# Design review: a nanobody against a single-stranded DNA-binding protein

The target is single-stranded DNA-binding protein from Bacteroidales.

Target sequence: MPSINKVILLGHVGKEPDIRYVDQGVCVAQVRLATNEPGYTLANGTQVPERTEWHNVIFWRKLAETVEKYVHTGDAIYVEGKIQSRSYDDKQGITRYITEIWAEDLKLFSSKKDTAPTNG

Starting nanobody, numbered sequentially: QVQLVESGGGLVQAGGSLRLSCAASGRISSSDNMGWFRQAPGKERESVAAILGRFGLTHYADSVKGRFTISRDNSKNTVYLQMNSLKPEDTAVYYCAASPDTRAIEVEDFDYWGQGTQVTVSS

Folding the sequences together gives this model.
Amino acid sequence: MPSINKVILLGHVGKEPDIRYVDQGVCVAQVRLATNEPGYTLANGTQVPERTEWHNVIFWRKLAETVEKYVHTGDAIYVEGKIQSRSYDDKQGITRYITEIWAEDLKLFSSKKDTAPTNG
Amino acid sequence: QVQLVESGGGLVQAGGSLRLSCAASGRISSSDNMGWFRQAPGKERESVAAILGRFGLTHYADSVKGRFTISRDNSKNTVYLQMNSLKPEDTAVYYCAASPDTRAIEVEDFDYWGQGTQVTVSS
């Protein structure tokens, strides 16, 4: 049975990416990416506030190296990837959930002199 | 509740081999990172090896590269550390650890810890 797991995000980087190298020089990067839904007013006058959704985006290999070189706090980036959710029990026995976006494509926008071609 | 139970420690002569096992129970996923850490008396706990859930990538401390091999059997929720060419400097309590963070490799990245198993390498 075929299925699709696809995530598309365009947002802003919330803090400096967390960069690590694992054995054999493989780069991995984590980006906290914010997406915003603007606020609005309902017909009855009710104000619905702006909402920000935070995403944990994980990049590997060449994409991670691009993040290391060119992606900084506040930058706008476009990401395609897949969602991966897991559960674990914390030290107090409470079930917690972690959701990651495993990136497959990255596009950069905001700086003309720092922009590099993306691998995708 | 996640539990990690190490076994396989013991006394061995320098140049010898040991194989450590860590059986995990509870909510452990094949996507979780697992690792081996060690602590010698009077020293801080240090990284030995990690196996990442994604891509099966491994990470080794420089002091053990080429001598130790980490591997995983997901069907048994078990991770192994094959320790060859052991040196007296390898003497320590060895701890198994697990983390849902796909990037976990260092001590501070791990959430679940075993009780440890003693490895003693005599000269």

All structures and effects described here are computed predictions, and none has been confirmed by experiment.

## Variant 1

Two CDR3 mutations come together: aspartate 101 to asparagine and arginine 103 to isoleucine. Asp101 lies near the target's Glu100. Arg103 forms a salt bridge with target Asp18 and contacts Val28, Gln30, Ile58 and the like-charged Arg20.

The modelled interface improves, and this becomes the current lead. Ile103 rests against target Asp18, Arg20, Val28 and Gln30, while Asn101 makes little contact. Relief of charge repulsion may contribute at both sites, but neither mutation can be credited alone.

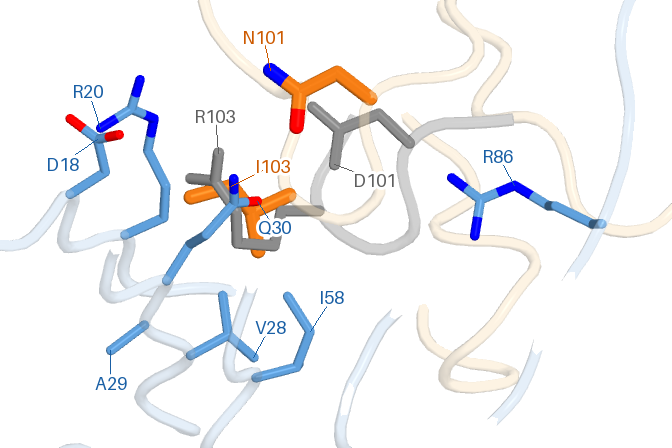
Aspartate 101 to asparagine and arginine 103 to isoleucine, with old side chains gray, new ones orange, and target residues including Asp18, Arg20 and Gln30 blue. Only one of the repeated predictions is pictured each time, with dashes for its possible hydrogen bonds; the text counts only contacts that most of the models share.

## Variant 2

The mutation is glycine 53 to valine, at a CDR2 position with no consistent target contact.

It is predicted to be advantageous and is carried forward. Val53 makes no consistent contact either, so contacts do not explain the gain. Replacing glycine may stiffen the loop.

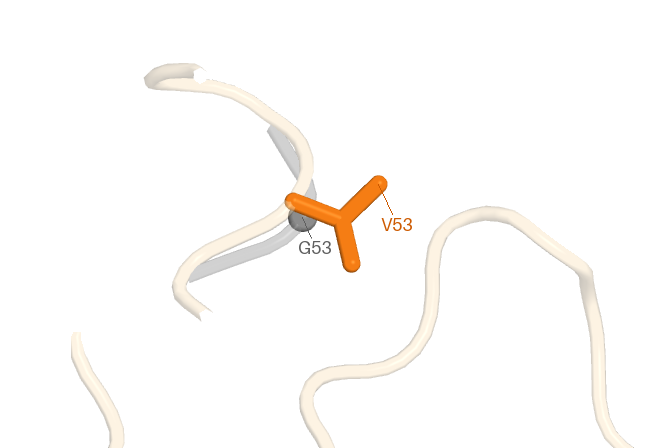
Glycine 53 to valine, with no target residue near enough to show.

## Variant 3

Phenylalanine 55 to valine alters a CDR2 residue lying against the target's Val28, Ile58, Trp60 and Trp102.

The predicted effect is strongly negative. Val55 reaches only the two tryptophans, and binder Leu57 loses contact with target Trp60. This hydrophobic patch seems to need a larger side chain.

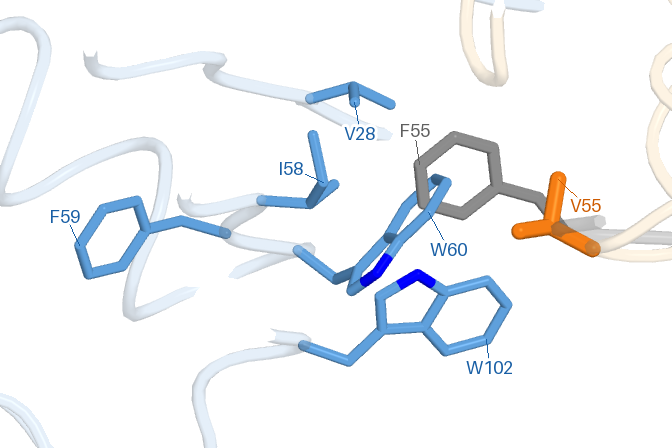
Phenylalanine 55 to valine, beside target Val28, Ile58, Trp60 and Trp102.

## Variant 4

In CDR3, threonine 102 to lysine replaces a residue that touches the target's Ile58 and Trp102 and hydrogen-bonds to its Arg86 and Glu100.

The variant is predicted to bind far worse than the current lead. It cannot be placed reliably on the target, so its contacts are unknown. Lysine may be too long for the site, and target Arg86 could repel it.

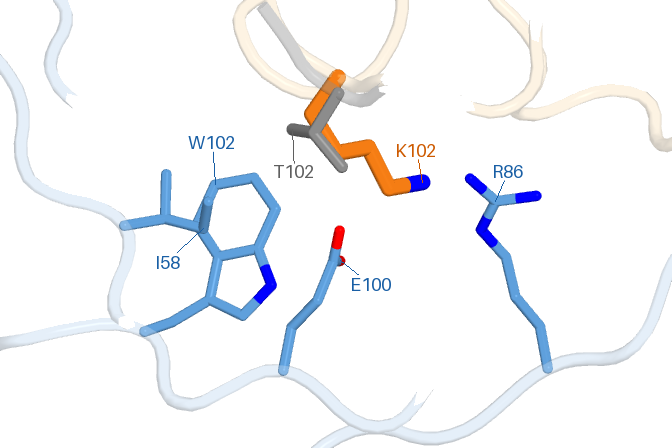
Threonine 102 to lysine, among target Ile58, Arg86, Glu100 and Trp102.

## Variant 5

Histidine 59 to phenylalanine in CDR2 accompanies glutamate 106 to valine in CDR3. The old residues contact target Val22 and Arg20, respectively.

The pair is predicted to be tolerated, and the current lead stands. Phe59 still meets target Val22, Val106 only grazes target Arg20, and binder Thr58 gains hydrogen bonds to target Asp23. Small gains and losses may cancel.

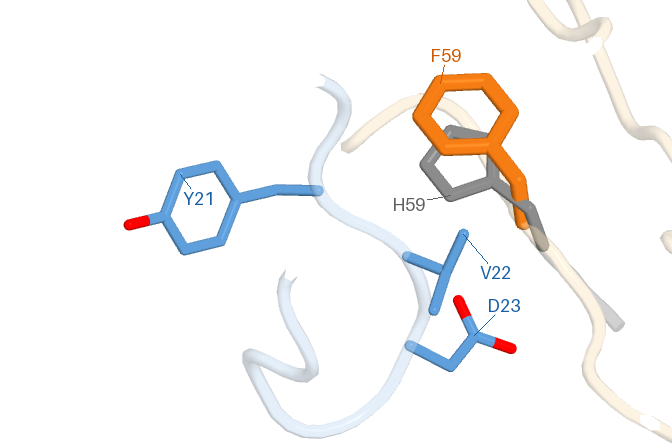
Histidine 59 to phenylalanine, near target Tyr21, Val22 and Asp23.

## Variant 6

Aspartate 109 to tyrosine changes a CDR3 residue that forms a salt bridge with the target's Arg20.

The modelled interface deteriorates sharply. No dependable binding arrangement emerges. Loss of the charge pair is a plausible cause, as is the added bulk of the ring.

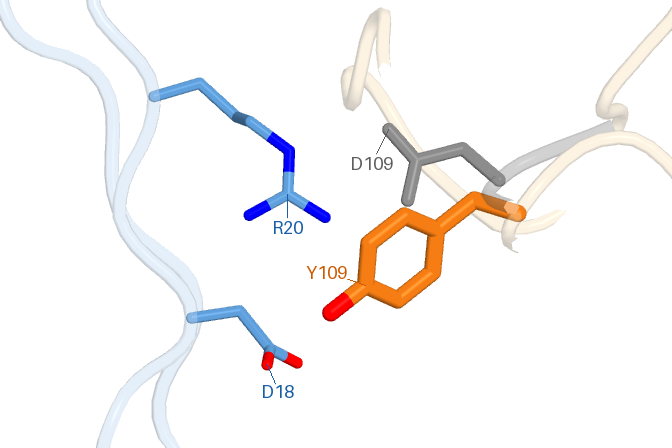
Aspartate 109 to tyrosine, overlaid on the earlier design's pose, with target Asp18 and Arg20.

## Variant 7

This variant combines phenylalanine 55 to leucine with isoleucine 105 to threonine. Phe55 covers the target's hydrophobic patch, and Ile105 in CDR3 leans on target Arg20.

It underperforms the current lead in silico. Leu55 keeps target Val28 and both tryptophans but misses Ile58, while Thr105 hydrogen-bonds to target Arg20. Reduced coverage of the patch would fit the valine result, though either mutation could be responsible.

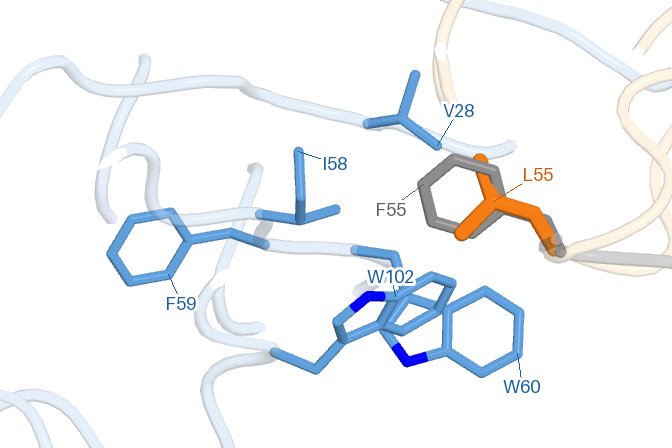
Phenylalanine 55 to leucine, facing target Val28, Ile58, Trp60 and Trp102.

## Variant 8

The mutation is arginine 54 to glycine, in CDR2. On the target, Arg54 pairs with Glu100, hydrogen-bonds to Gln84, and lies against Trp102 and the like-charged Arg86.

The change is predicted to be damaging. Gly54 retains only a glancing contact with target Trp102. The arginine's interactions apparently outweigh any repulsion.

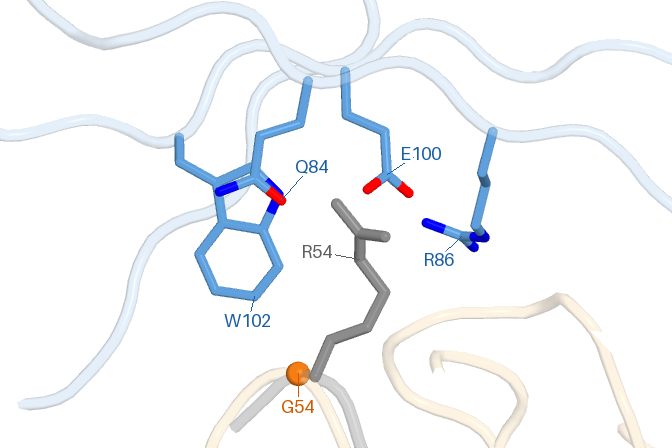
Arginine 54 to glycine, with target Gln84, Arg86, Glu100 and Trp102.

## Variant 9

Isoleucine 103 to valine shortens a CDR3 side chain that, in the current lead, contacts target Asp18, Arg20, Val28, Ala29 and Gln30.

The predicted effect is negative. Val103 keeps only target Arg20 and Val28, and binder Ile105 loses its contact with that arginine. Isoleucine's extra carbon probably helps fill the space over these strands.

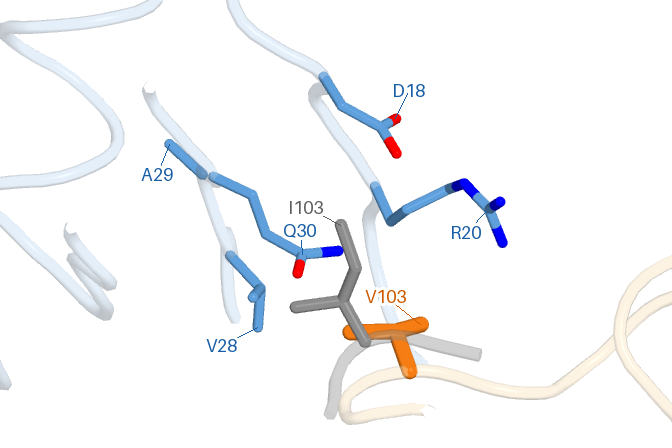
Isoleucine 103 to valine, beside target Asp18, Arg20, Val28, Ala29 and Gln30.

## Variant 10

At the end of CDR3, tyrosine 112 to valine replaces a residue that hydrogen-bonds to the backbone of target Asp89 and touches neighbouring Asp90 and Lys91.

The variant outperforms the current lead in silico and takes its place. Val112 has no persistent target contact, and binder Asp111 loses a backbone hydrogen bond to target Lys91. These losses do not explain the gain, though the smaller residue might let the rest of CDR3 settle more easily.

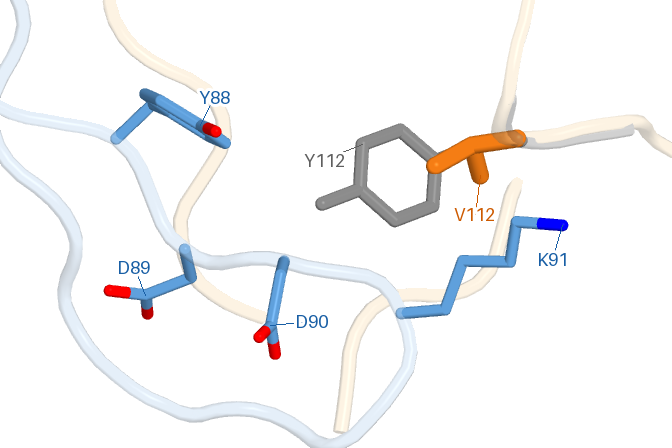
Tyrosine 112 to valine, near target Tyr88, Asp89, Asp90 and Lys91.

## Variant 11

Phenylalanine 55 to leucine is now paired with asparagine 101 to serine. Phe55 spans the hydrophobic patch, whereas Asn101 only brushes target Gln30.

This variant is predicted to bind worse. Ser101 scarcely reaches target Gln30 and Arg86, and Leu55 again misses target Ile58. The repeated loss points toward leucine as the cause without isolating it.

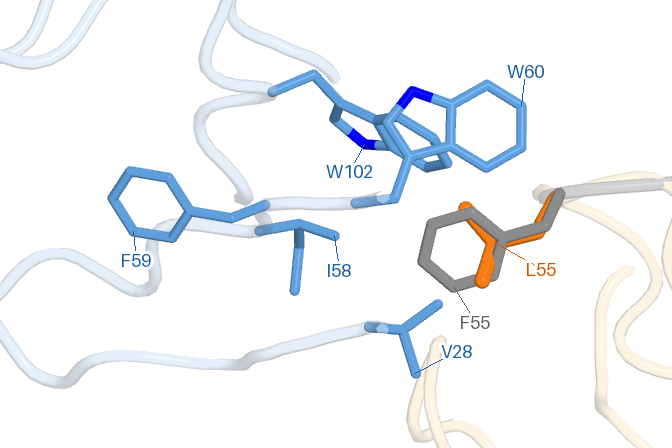
Phenylalanine 55 to leucine, with target Val28, Ile58, Trp60 and Trp102.

## Variant 12

The mutations are arginine 27 to aspartate in CDR1 and proline 100 to valine in CDR3. Arg27 hydrogen-bonds to target Ser87 and forms a salt bridge with target Asp89. Pro100 touches target Tyr88, and its backbone hydrogen-bonds to target Arg86.

The predicted effect is neutral, and neither is kept. Asp27 only skims target Asp89, while Val100 preserves the proline's contacts and adds target Ile98. Either the salt bridge matters little or the new packing may offset its loss.

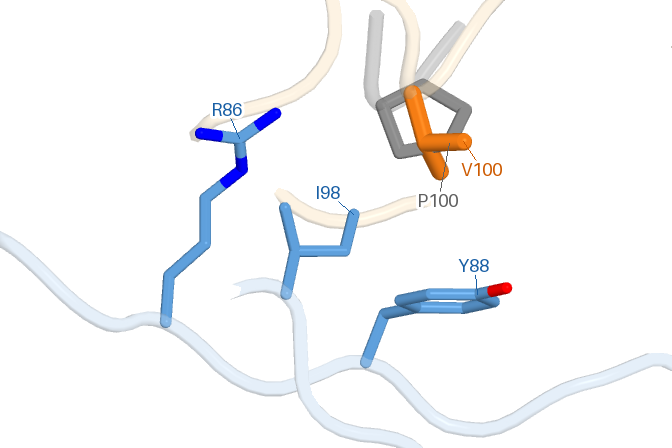
Proline 100 to valine, beside target Arg86, Tyr88 and Ile98.

## Variant 13

Here phenylalanine 55 to leucine joins isoleucine 103 to tyrosine. The old residues cover adjoining target surfaces, around Trp60 and Arg20 respectively, and both touch target Val28.

The combination is predicted to be severely damaging. Its position on the target is too uncertain to assign contacts. Because the other Leu55 variants suffer less, crowding by Tyr103 is a reasonable but unproven explanation.

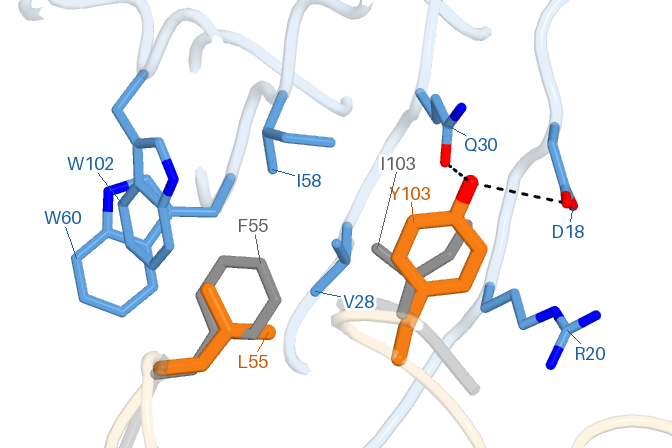
Phenylalanine 55 to leucine and isoleucine 103 to tyrosine, with target residues including Arg20, Val28, Ile58 and Trp60.

## Variant 14

Glutamate 108 to serine and aspartate 109 to glutamate alter neighbouring CDR3 residues, each salt-bridged to the target's Arg20.

The modelled interface fares about the same, so the current lead remains. Ser108 makes no regular contact, but Glu109 maintains its bridge. One acidic partner at 109 may be enough.

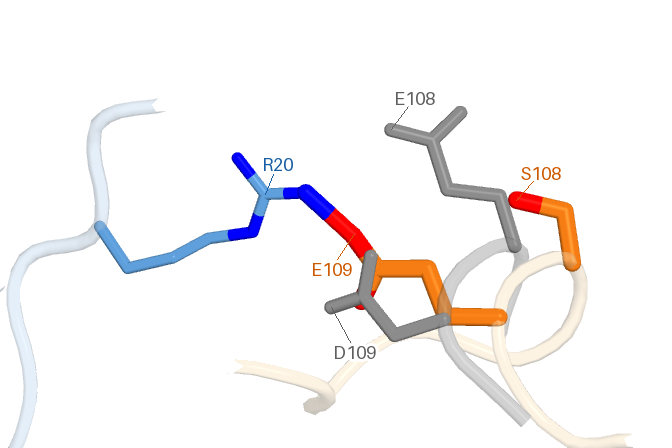
Glutamate 108 to serine and aspartate 109 to glutamate, next to target Arg20.

## Variant 15

Serine 29 to valine in CDR1 comes with proline 100 to leucine. Ser29 lightly touches target Ser87, and Pro100 engages target Arg86 and Tyr88.

The pair underperforms in silico. Val29 has no lasting contact, while Leu100 keeps the proline's interactions and adds target Ile98. Val100 makes the same contacts in a tolerated variant, so they do not account for the decline.

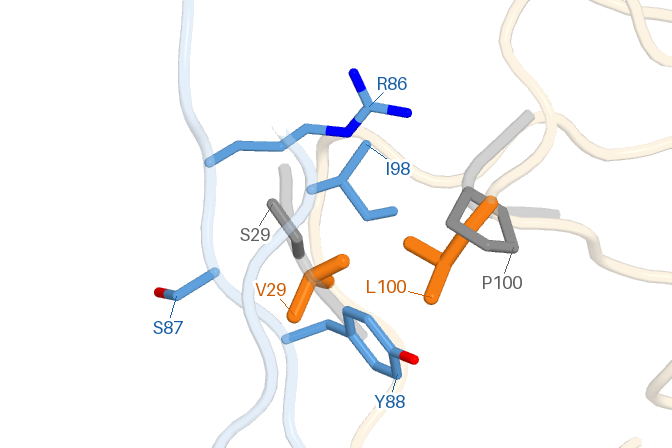
Serine 29 to valine and proline 100 to leucine, with target Arg86, Ser87, Tyr88 and Ile98.

## The resulting design and what the target wants

The best design is variant 10: QVQLVESGGGLVQAGGSLRLSCAASGRISSSDNMGWFRQAPGKERESVAAILVRFGLTHYADSVKGRFTISRDNSKNTVYLQMNSLKPEDTAVYYCAASPNTIAIEVEDFDVWGQGTQVTVSS

It carries glycine 53 to valine, aspartate 101 to asparagine, arginine 103 to isoleucine and tyrosine 112 to valine. It is predicted to bind far better than the starting nanobody, with moderate confidence in the modelled interface.

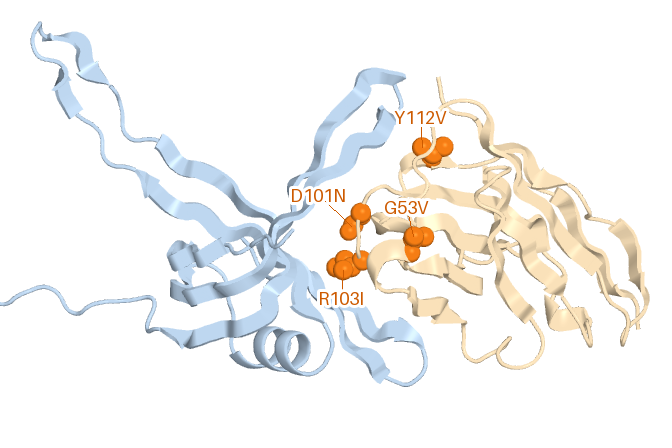
The whole final complex, with the target pale blue, the binder pale orange and the mutated side chains as orange spheres.

The predictions favor a binder whose CDR2 and CDR3 cover the target's exposed strands with closely fitting side chains. Phenylalanine at 55 suits the patch formed by target Val28, Ile58, Trp60 and Trp102, and isoleucine at 103 suits the adjoining surface. Polar partners complete the fit: arginine at 54 and a compact threonine at 102 near target Glu100, and an acid at 109 facing target Arg20. Valine is also favored at 53 and 112, although neither consistently touches the target.

The predictions argue against shrinking binder residues 54, 55 or 103, placing lysine at 102, or introducing tyrosine at 109 and probably at 103. Binder positions 27, 59, 106 and 108 appear more permissive, though that evidence comes only from paired mutations.